The target is a bacterial winged helix-turn-helix domain-containing protein.

Target sequence: MVDKIGDDAGKIWNELELNGEMTTGALKKSLEMSPFNLNVAVGWLAREDKIAISRQGNKIKVCLK

Starting nanobody, numbered sequentially along the chain: QVQLVESGGGVVQPGRSLRLSCAASGSVSSINREGWYRQAPGKQRELVASIRVDNGATNYADSVKGRFTISRDNSKNTMYLQMNSLKPEDTAVYYCYALVLEKDYYGVYDGDDYWGQGTQVTVSS

Co-folded model of the target and the binder:
Amino acid sequence: MVDKIGDDAGKIWNELELNGEMTTGALKKSLEMSPFNLNVAVGWLAREDKIAISRQGNKIKVCLK
Amino acid sequence: QVQLVESGGGVVQPGRSLRLSCAASGSVSSINREGWYRQAPGKQRELVASIRVDNGATNYADSVKGRFTISRDNSKNTMYLQMNSLKPEDTAVYYCYALVLEKDYYGVYDGDDYWGQGTQVTVSS
């Protein structure tokens, strides 16, 4: 549902504001979010130009713009 | 490092209650979230309940909602699981869990998992 994606995106945004840059692994654990729901919400935030996404080795990192 | 020690497991009849405790020690200031997981024979480990340390927000598996209550005493760094109206399907080894968030060398937060040794809960007539 689109409403759930927006709710999940809000949770991710708030967590990044609190902690700063995080791996997607840490976000999944701290928010208890499934890999699917996290990836969809991260994509939503990226499309809205709210976050930067980068890859380092096997890790994916995200932070607020 | 964080060490977790569970207690309170045992054998009880259906309909009875148990209270599990998990004492955390070590570098406890970095704990982001704590929880209880369980694993029944032949099944995968599943989340039972969790609590966010900074705000007390809780989450429960659907199978335990209304029967189990997670709580935390921040002054003792101890988490509890009150298990009421126990059923045979609640039989499992219960594990205490903690998520620690720490910055890596590059200043990025990553998560480390810590687990207790487990305590057996058996519900049978």

All structures and binding outcomes here are computed predictions, not measurements.

## Candidate 1: positions 50 and 110

The binder gets arginine in place of Ser50 in CDR2 and asparagine in place of Asp110 in CDR3. Ser50 hydrogen-bonds to target Glu32, while Asp110 hydrogen-bonds to target Thr23 and forms a salt bridge with Lys59.

When these swaps are modeled, the complex is strongly destabilized, so the starting design remains the current lead. No reliable pose emerges. Arginine may be too bulky for the serine's spot, and asparagine lacks the charge that pairs with Lys59, but either could be responsible.

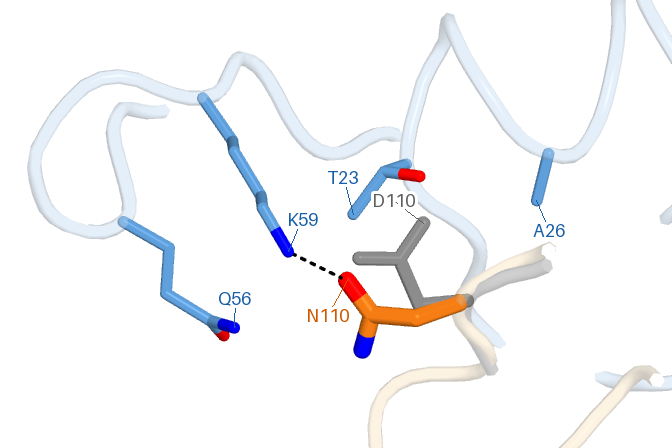
Asparagine in place of Asp110 near target Thr23, Ala26, Gln56 and Lys59, with the old side chain gray, the new one orange and target residues blue. Only one of the repeated predictions is pictured each time, with dashes for its possible hydrogen bonds; the text counts only contacts that most of the models share.

## Candidate 2: positions 99 and 109

CDR3 takes glycine in place of Leu99 and aspartate in place of Tyr109. Leu99 rests against target Lys29 and Ser30. Tyr109 lies against target Asn19 and Met22, pairing its backbone with those of Glu21 and Thr23.

This combination likely disfavors complex formation by a wide margin and is dropped. The model cannot place the binder with confidence. Plausibly, glycine removes useful packing, or aspartate is repelled by target Glu21.

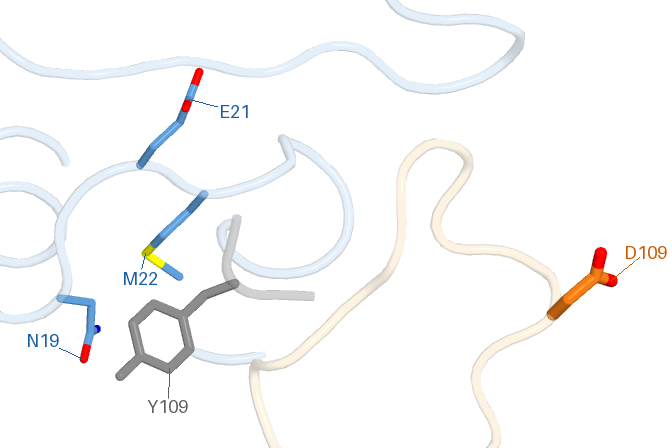
Aspartate in place of Tyr109, overlaid on the earlier pose beside target Asn19, Glu21 and Met22.

## Candidate 3: positions 106 and 107

Here CDR3 has threonine in place of Tyr106, which leans on target Gln56, and lysine in place of Gly107, which has no stable contact.

The swaps leave the binder's predicted hold looser than the current lead's, and neither is kept. Thr106 loses touch with the target, and Lys107 only grazes target Glu21, Thr23 and Lys61. Binder Val108 and Tyr109 lose packing around target Asn19, Glu21 and Met22, despite gains nearby at Thr23 and Gly25. The loop seems to settle differently, perhaps because it needs glycine's flexibility.

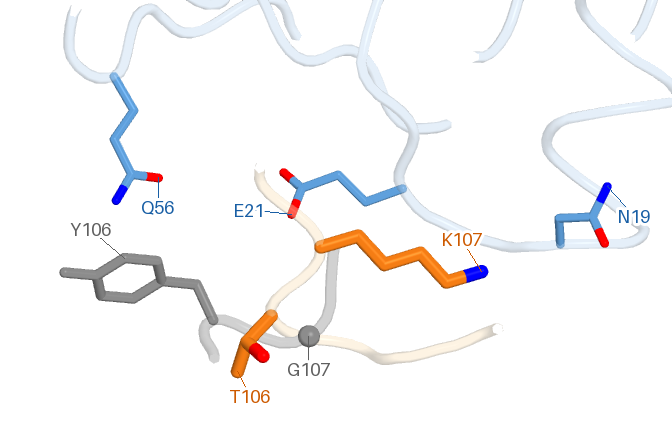
Threonine in place of Tyr106 and lysine in place of Gly107, with target Asn19, Glu21 and Gln56.

## Candidate 4: positions 33 and 104

The swaps are tyrosine in place of Arg33 in CDR1 and serine in place of Asp104 in CDR3. Arg33 forms a salt bridge with target Glu32 and hydrogen-bonds to the backbone of target Ser30. Asp104 has no lasting contact.

Modeling the pair destabilizes the complex severely, and the current lead stands. There is no dependable pose to inspect. Losing arginine's charge pairing is the natural suspect, though that swap is not tested alone.

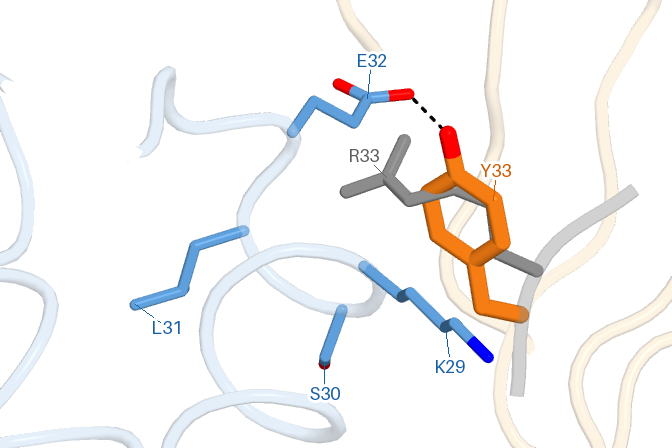
Tyrosine in place of Arg33, with target Lys29, Ser30, Leu31 and Glu32.

## Candidate 5: positions 108 and 109

CDR3 receives threonine in place of Val108 and asparagine in place of Tyr109. The valine sits against target Glu21, Met22 and Lys61, and the tyrosine against Asn19 and Met22.

These swaps likely favor complex formation, and this becomes the current lead. Thr108 keeps valine's packing and adds hydrogen bonds to Glu21 and Lys61. Asn109 preserves the backbone pairing and hydrogen-bonds to the backbone of Asn19. Binder Leu101 now also meets target Met22, and the backbone of binder Gly111 bonds to target Lys29. Threonine probably suits this charged patch because it offers valine's shape with a hydroxyl, though the gain belongs to the pair.

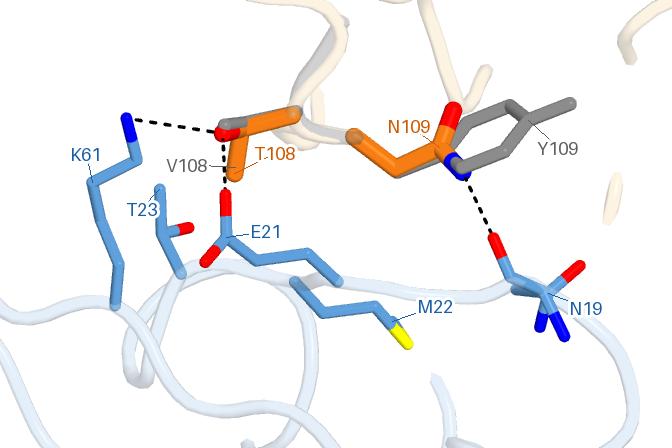
Threonine in place of Val108 and asparagine in place of Tyr109, with target Asn19, Glu21, Met22, Thr23 and Lys61.

## Candidate 6: positions 102 and 105

This one carries leucine in place of Glu102 and serine in place of Tyr105. Neither original CDR3 residue steadily touches the target.

The swaps leave the modeled hold about as it was and are not adopted. The new side chains make no steady contact either, which may explain the indifference. Binder Gly111 loses its bond to target Lys29 at little apparent cost.

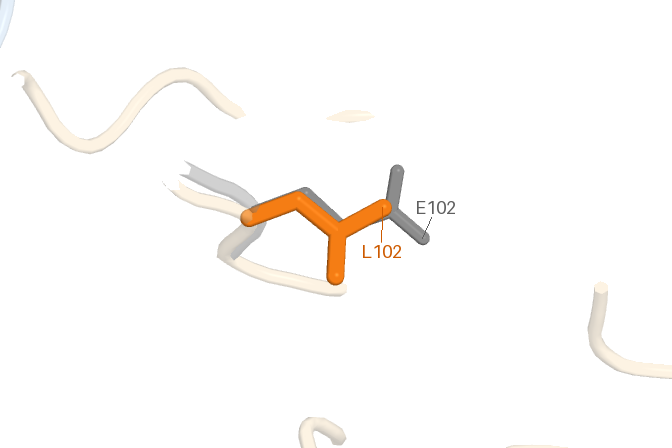
Leucine in place of Glu102, with no target residue close enough to draw.

## Candidate 7: positions 99 and 113

CDR3 gets glutamine in place of Leu99 and lysine in place of Asp113. Both original residues lie against target Lys29, and Asp113 forms a salt bridge with it.

When this pair is modeled, the complex is greatly destabilized, so it is discarded. No trustworthy pose results. Lysine would turn an attraction to Lys29 into a repulsion, and polar glutamine may fit that residue's hydrocarbon stem less well than leucine.

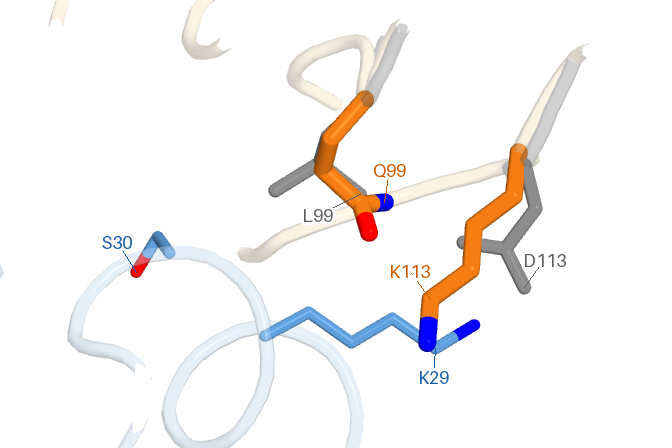
Glutamine in place of Leu99 and lysine in place of Asp113, overlaid on the earlier pose beside target Lys29 and Ser30.

## Candidate 8: positions 106 and 109

The binder has serine in place of Tyr106, which contacts target Gln56, and tyrosine in place of Asn109, which bonds to the backbone of target Asn19.

Together they likely leave complex formation about unaffected, and the current lead stays. Ser106 hydrogen-bonds to target Lys61, and Tyr109 rests on Asn19 with its backbone pairing intact, while binder Leu101 loses target Met22. Tolerance of tyrosine hints that Thr108 matters more in candidate 5, although Ser106 could be masking a loss.

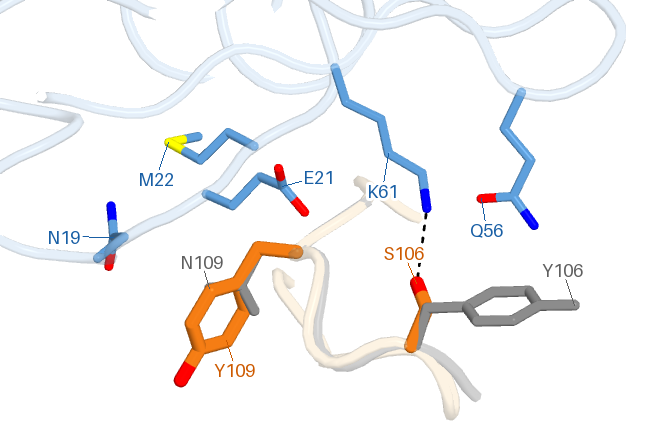
Serine in place of Tyr106 and tyrosine in place of Asn109, with target Asn19, Glu21, Met22, Gln56 and Lys61.

## Candidate 9: positions 50 and 110

Glycine goes in place of both Ser50, a partner of target Glu32, and Asp110, which engages target Thr23 and Lys59.

This leaves the predicted hold far looser than the current lead's, and the swaps are dropped. Gly50 makes no stable contact, and Gly110 manages only a backbone hydrogen bond to Thr23. Binder Arg33 gains packing against target Ser30, while binder Gly111 loses its bond to Lys29. The missing polar side chains probably explain the loss, perhaps along with added flexibility.

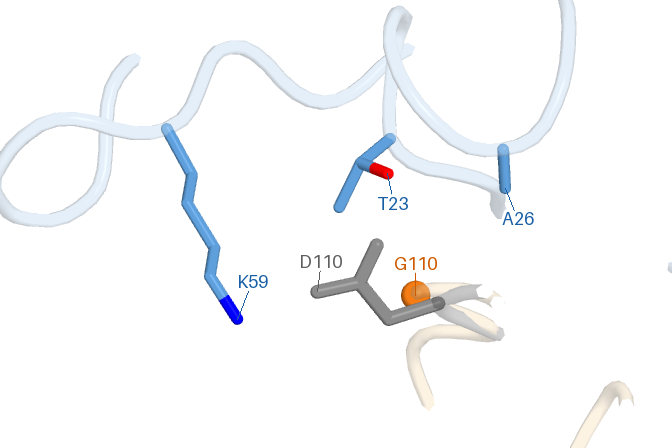
Glycine in place of Asp110, with target Thr23, Ala26 and Lys59.

## Candidate 10: positions 102 and 112

CDR3 takes leucine in place of Glu102 and tyrosine in place of Asp112. Neither acidic residue has a lasting target contact.

With both swaps modeled, the complex is stabilized, making this the current lead. Neither new residue steadily touches the target, so the contacts do not explain the gain. Leu102 also appears in the neutral candidate 6, which points tentatively to Tyr112 or the combination.

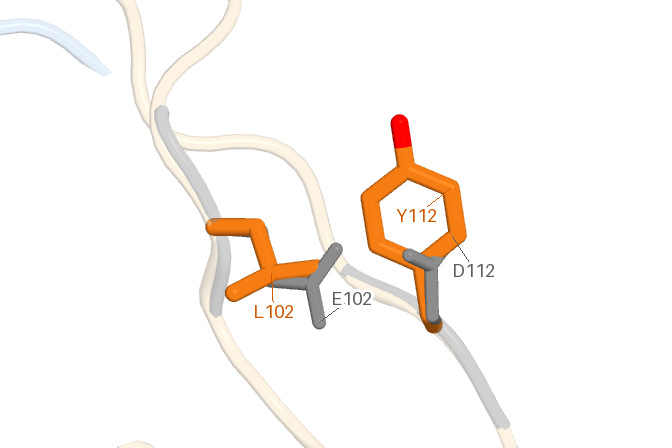
Leucine in place of Glu102 and tyrosine in place of Asp112, with no target residue near enough to draw.

## Candidate 11: positions 28 and 30

CDR1 gets threonine in place of Val28 and asparagine in place of the binder's own Ser30. Both originals lack stable target contacts.

The swaps likely leave complex formation essentially unaffected and are not carried forward. The replacements do not engage the target either, presumably because these positions lie outside the interface.

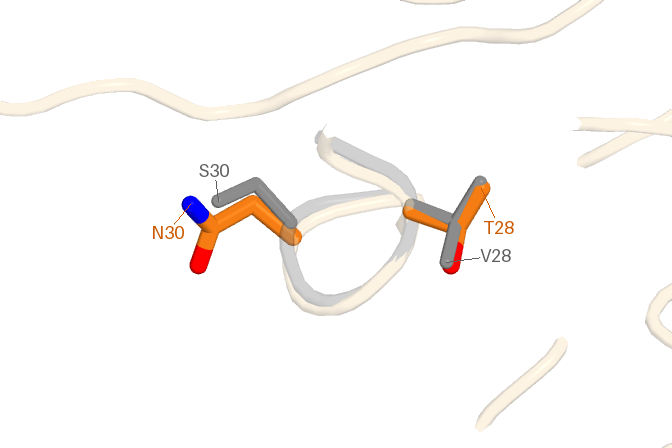
Threonine in place of Val28 and asparagine in place of binder Ser30, with no target residue within drawing range.

## Candidate 12: positions 32 and 101

The binder has tyrosine in place of Asn32 in CDR1 and serine in place of Leu101 in CDR3. Asn32 just brushes target Glu15, Asn19 and Ser30, while Leu101 lies against target Met22.

The expected hold ends up much looser, so the current lead is retained. The binder finds no convincing pose. Its Leu101 contact disappears harmlessly in candidate 8, so crowding by tyrosine is a reasonable guess, though leucine might also support the loop's shape.

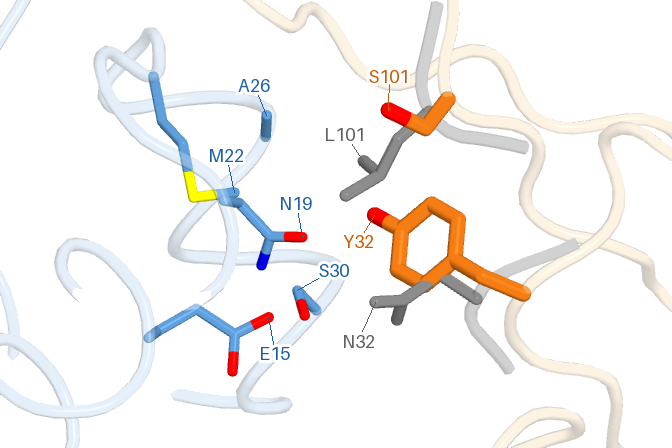
Tyrosine in place of Asn32 and serine in place of Leu101, with target Glu15, Asn19, Met22, Ala26 and Ser30.

## Candidate 13: positions 99 and 108

CDR3 receives lysine in place of Leu99, which contacts target Lys29 and Ser30, and valine in place of Thr108, which hydrogen-bonds to target Glu21 and Lys61.

When these are modeled, the complex is heavily destabilized, and neither is kept. The pose is too uncertain to read. Valine cannot make threonine's side-chain hydrogen bonds, but the starting design docks with it, so a positive charge beside Lys29 looks like the larger problem.

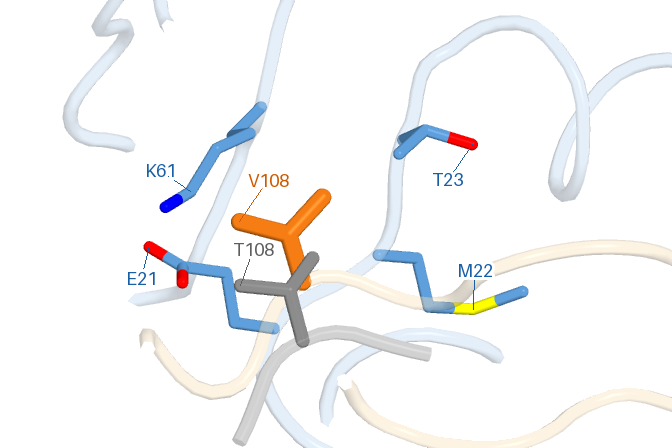
Valine in place of Thr108, overlaid on the earlier pose beside target Glu21, Met22, Thr23 and Lys61.

## Candidate 14: positions 106 and 109

Serine in place of Tyr106 and tyrosine in place of Asn109 return, now alongside Leu102 and Tyr112. The outgoing residues still touch target Gln56 and Asn19, respectively.

The pair likely makes little difference to complex formation, and the current lead stays. Ser106 again bonds to target Lys61, and Tyr109 rests on Asn19. Binder Asp104 gains a salt bridge with Lys61 as binder Leu101 leaves target Met22, so gains and losses may roughly cancel.

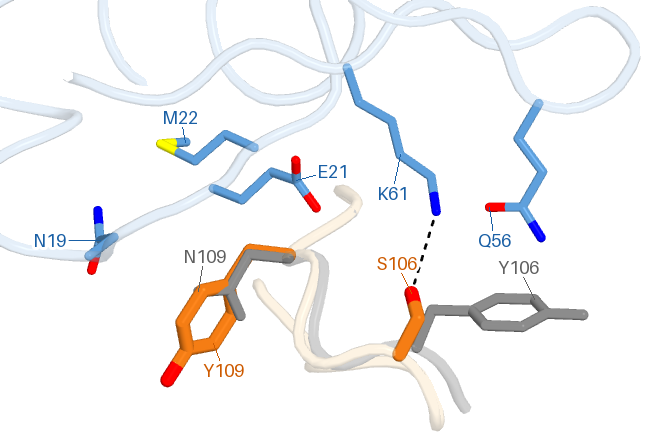
Serine in place of Tyr106 and tyrosine in place of Asn109, near target Asn19, Glu21, Met22, Gln56 and Lys61.

## Candidate 15: positions 109 and 111

Here CDR3 has tyrosine in place of Asn109, the partner of target Asn19, and alanine in place of Gly111, which skims target Ala26 and Lys29.

The swaps leave the computed hold much as it was and are not adopted. Ala111 settles against Ala26 and Lys29, Tyr109 lies on Asn19, and binder Leu101 again loses target Met22. Backbone pairing at 109 survives, which may be why both asparagine and tyrosine serve there.

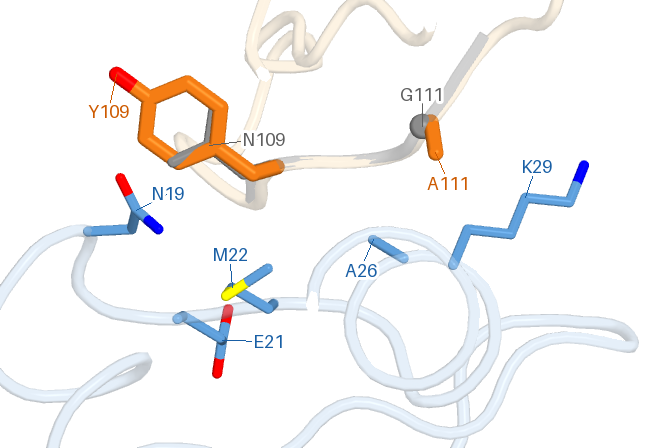
Tyrosine in place of Asn109 and alanine in place of Gly111, with target Asn19, Glu21, Met22, Ala26 and Lys29.

## Candidate 16: positions 32 and 99

The binder gets lysine in place of Asn32, which lightly touches target Glu15, Asn19 and Ser30, and tyrosine in place of Leu99, which sits against target Lys29 and Ser30.

These swaps likely disfavor complex formation strongly and are dropped. No credible pose is found. Both replacements are larger and could crowd the target helix around Ser30, but their effects cannot be separated.

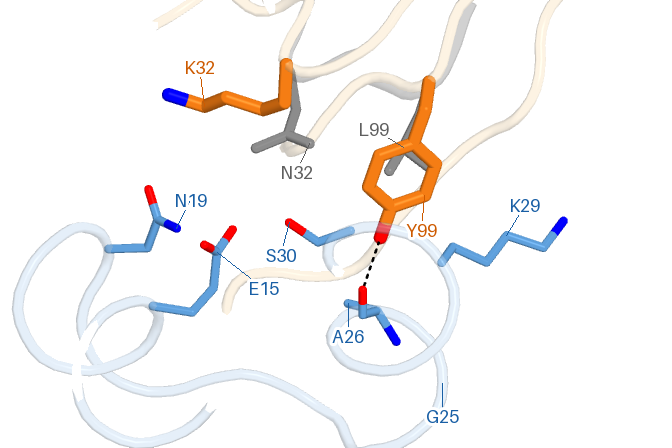
Lysine in place of Asn32 and tyrosine in place of Leu99, with target Glu15, Asn19, Gly25, Ala26, Lys29 and Ser30.

## What this target wants

The best design overall is candidate 10, carrying Leu102, Thr108, Asn109 and Tyr112. It is predicted to bind far better than the starting design, with a confidently modeled interface.

Final sequence: QVQLVESGGGVVQPGRSLRLSCAASGSVSSINREGWYRQAPGKQRELVASIRVDNGATNYADSVKGRFTISRDNSKNTMYLQMNSLKPEDTAVYYCYALVLLKDYYGTNDGYDYWGQGTQVTVSS

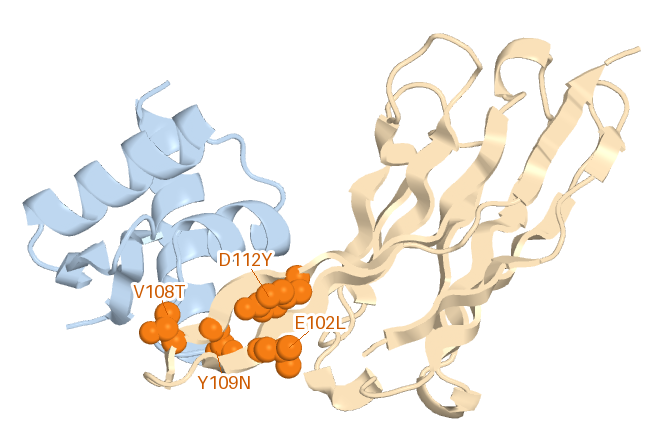
The whole final complex, with the target pale blue, the binder pale orange and side chains that differ from the start as orange spheres.

The predictions favor a binder that matches the target's charges. Binder Arg33 and Arg52 pair with target Glu32 and Glu15, respectively, and both bond to the backbone of target Ser30. The binder's small polar Ser50 and Asn59 also hold Glu32. In CDR3, Asp110 and Asp113 answer target Lys59 and Lys29.

They also favor leucine at binder position 99 against target Lys29 and Ser30, threonine at 108 by target Glu21 and Lys61, and a neutral asparagine or tyrosine at 109 that keeps the backbone pairing with target Glu21 and Thr23. Leu102 with Tyr112 helps for reasons the contacts do not show.

The swaps to avoid, all judged in pairs, are those that remove or reverse the interface charges at binder positions 33, 110 and 113, replace Ser50 or Leu99, enlarge Asn32, put an acid at 109, or combine Thr106 with Lys107.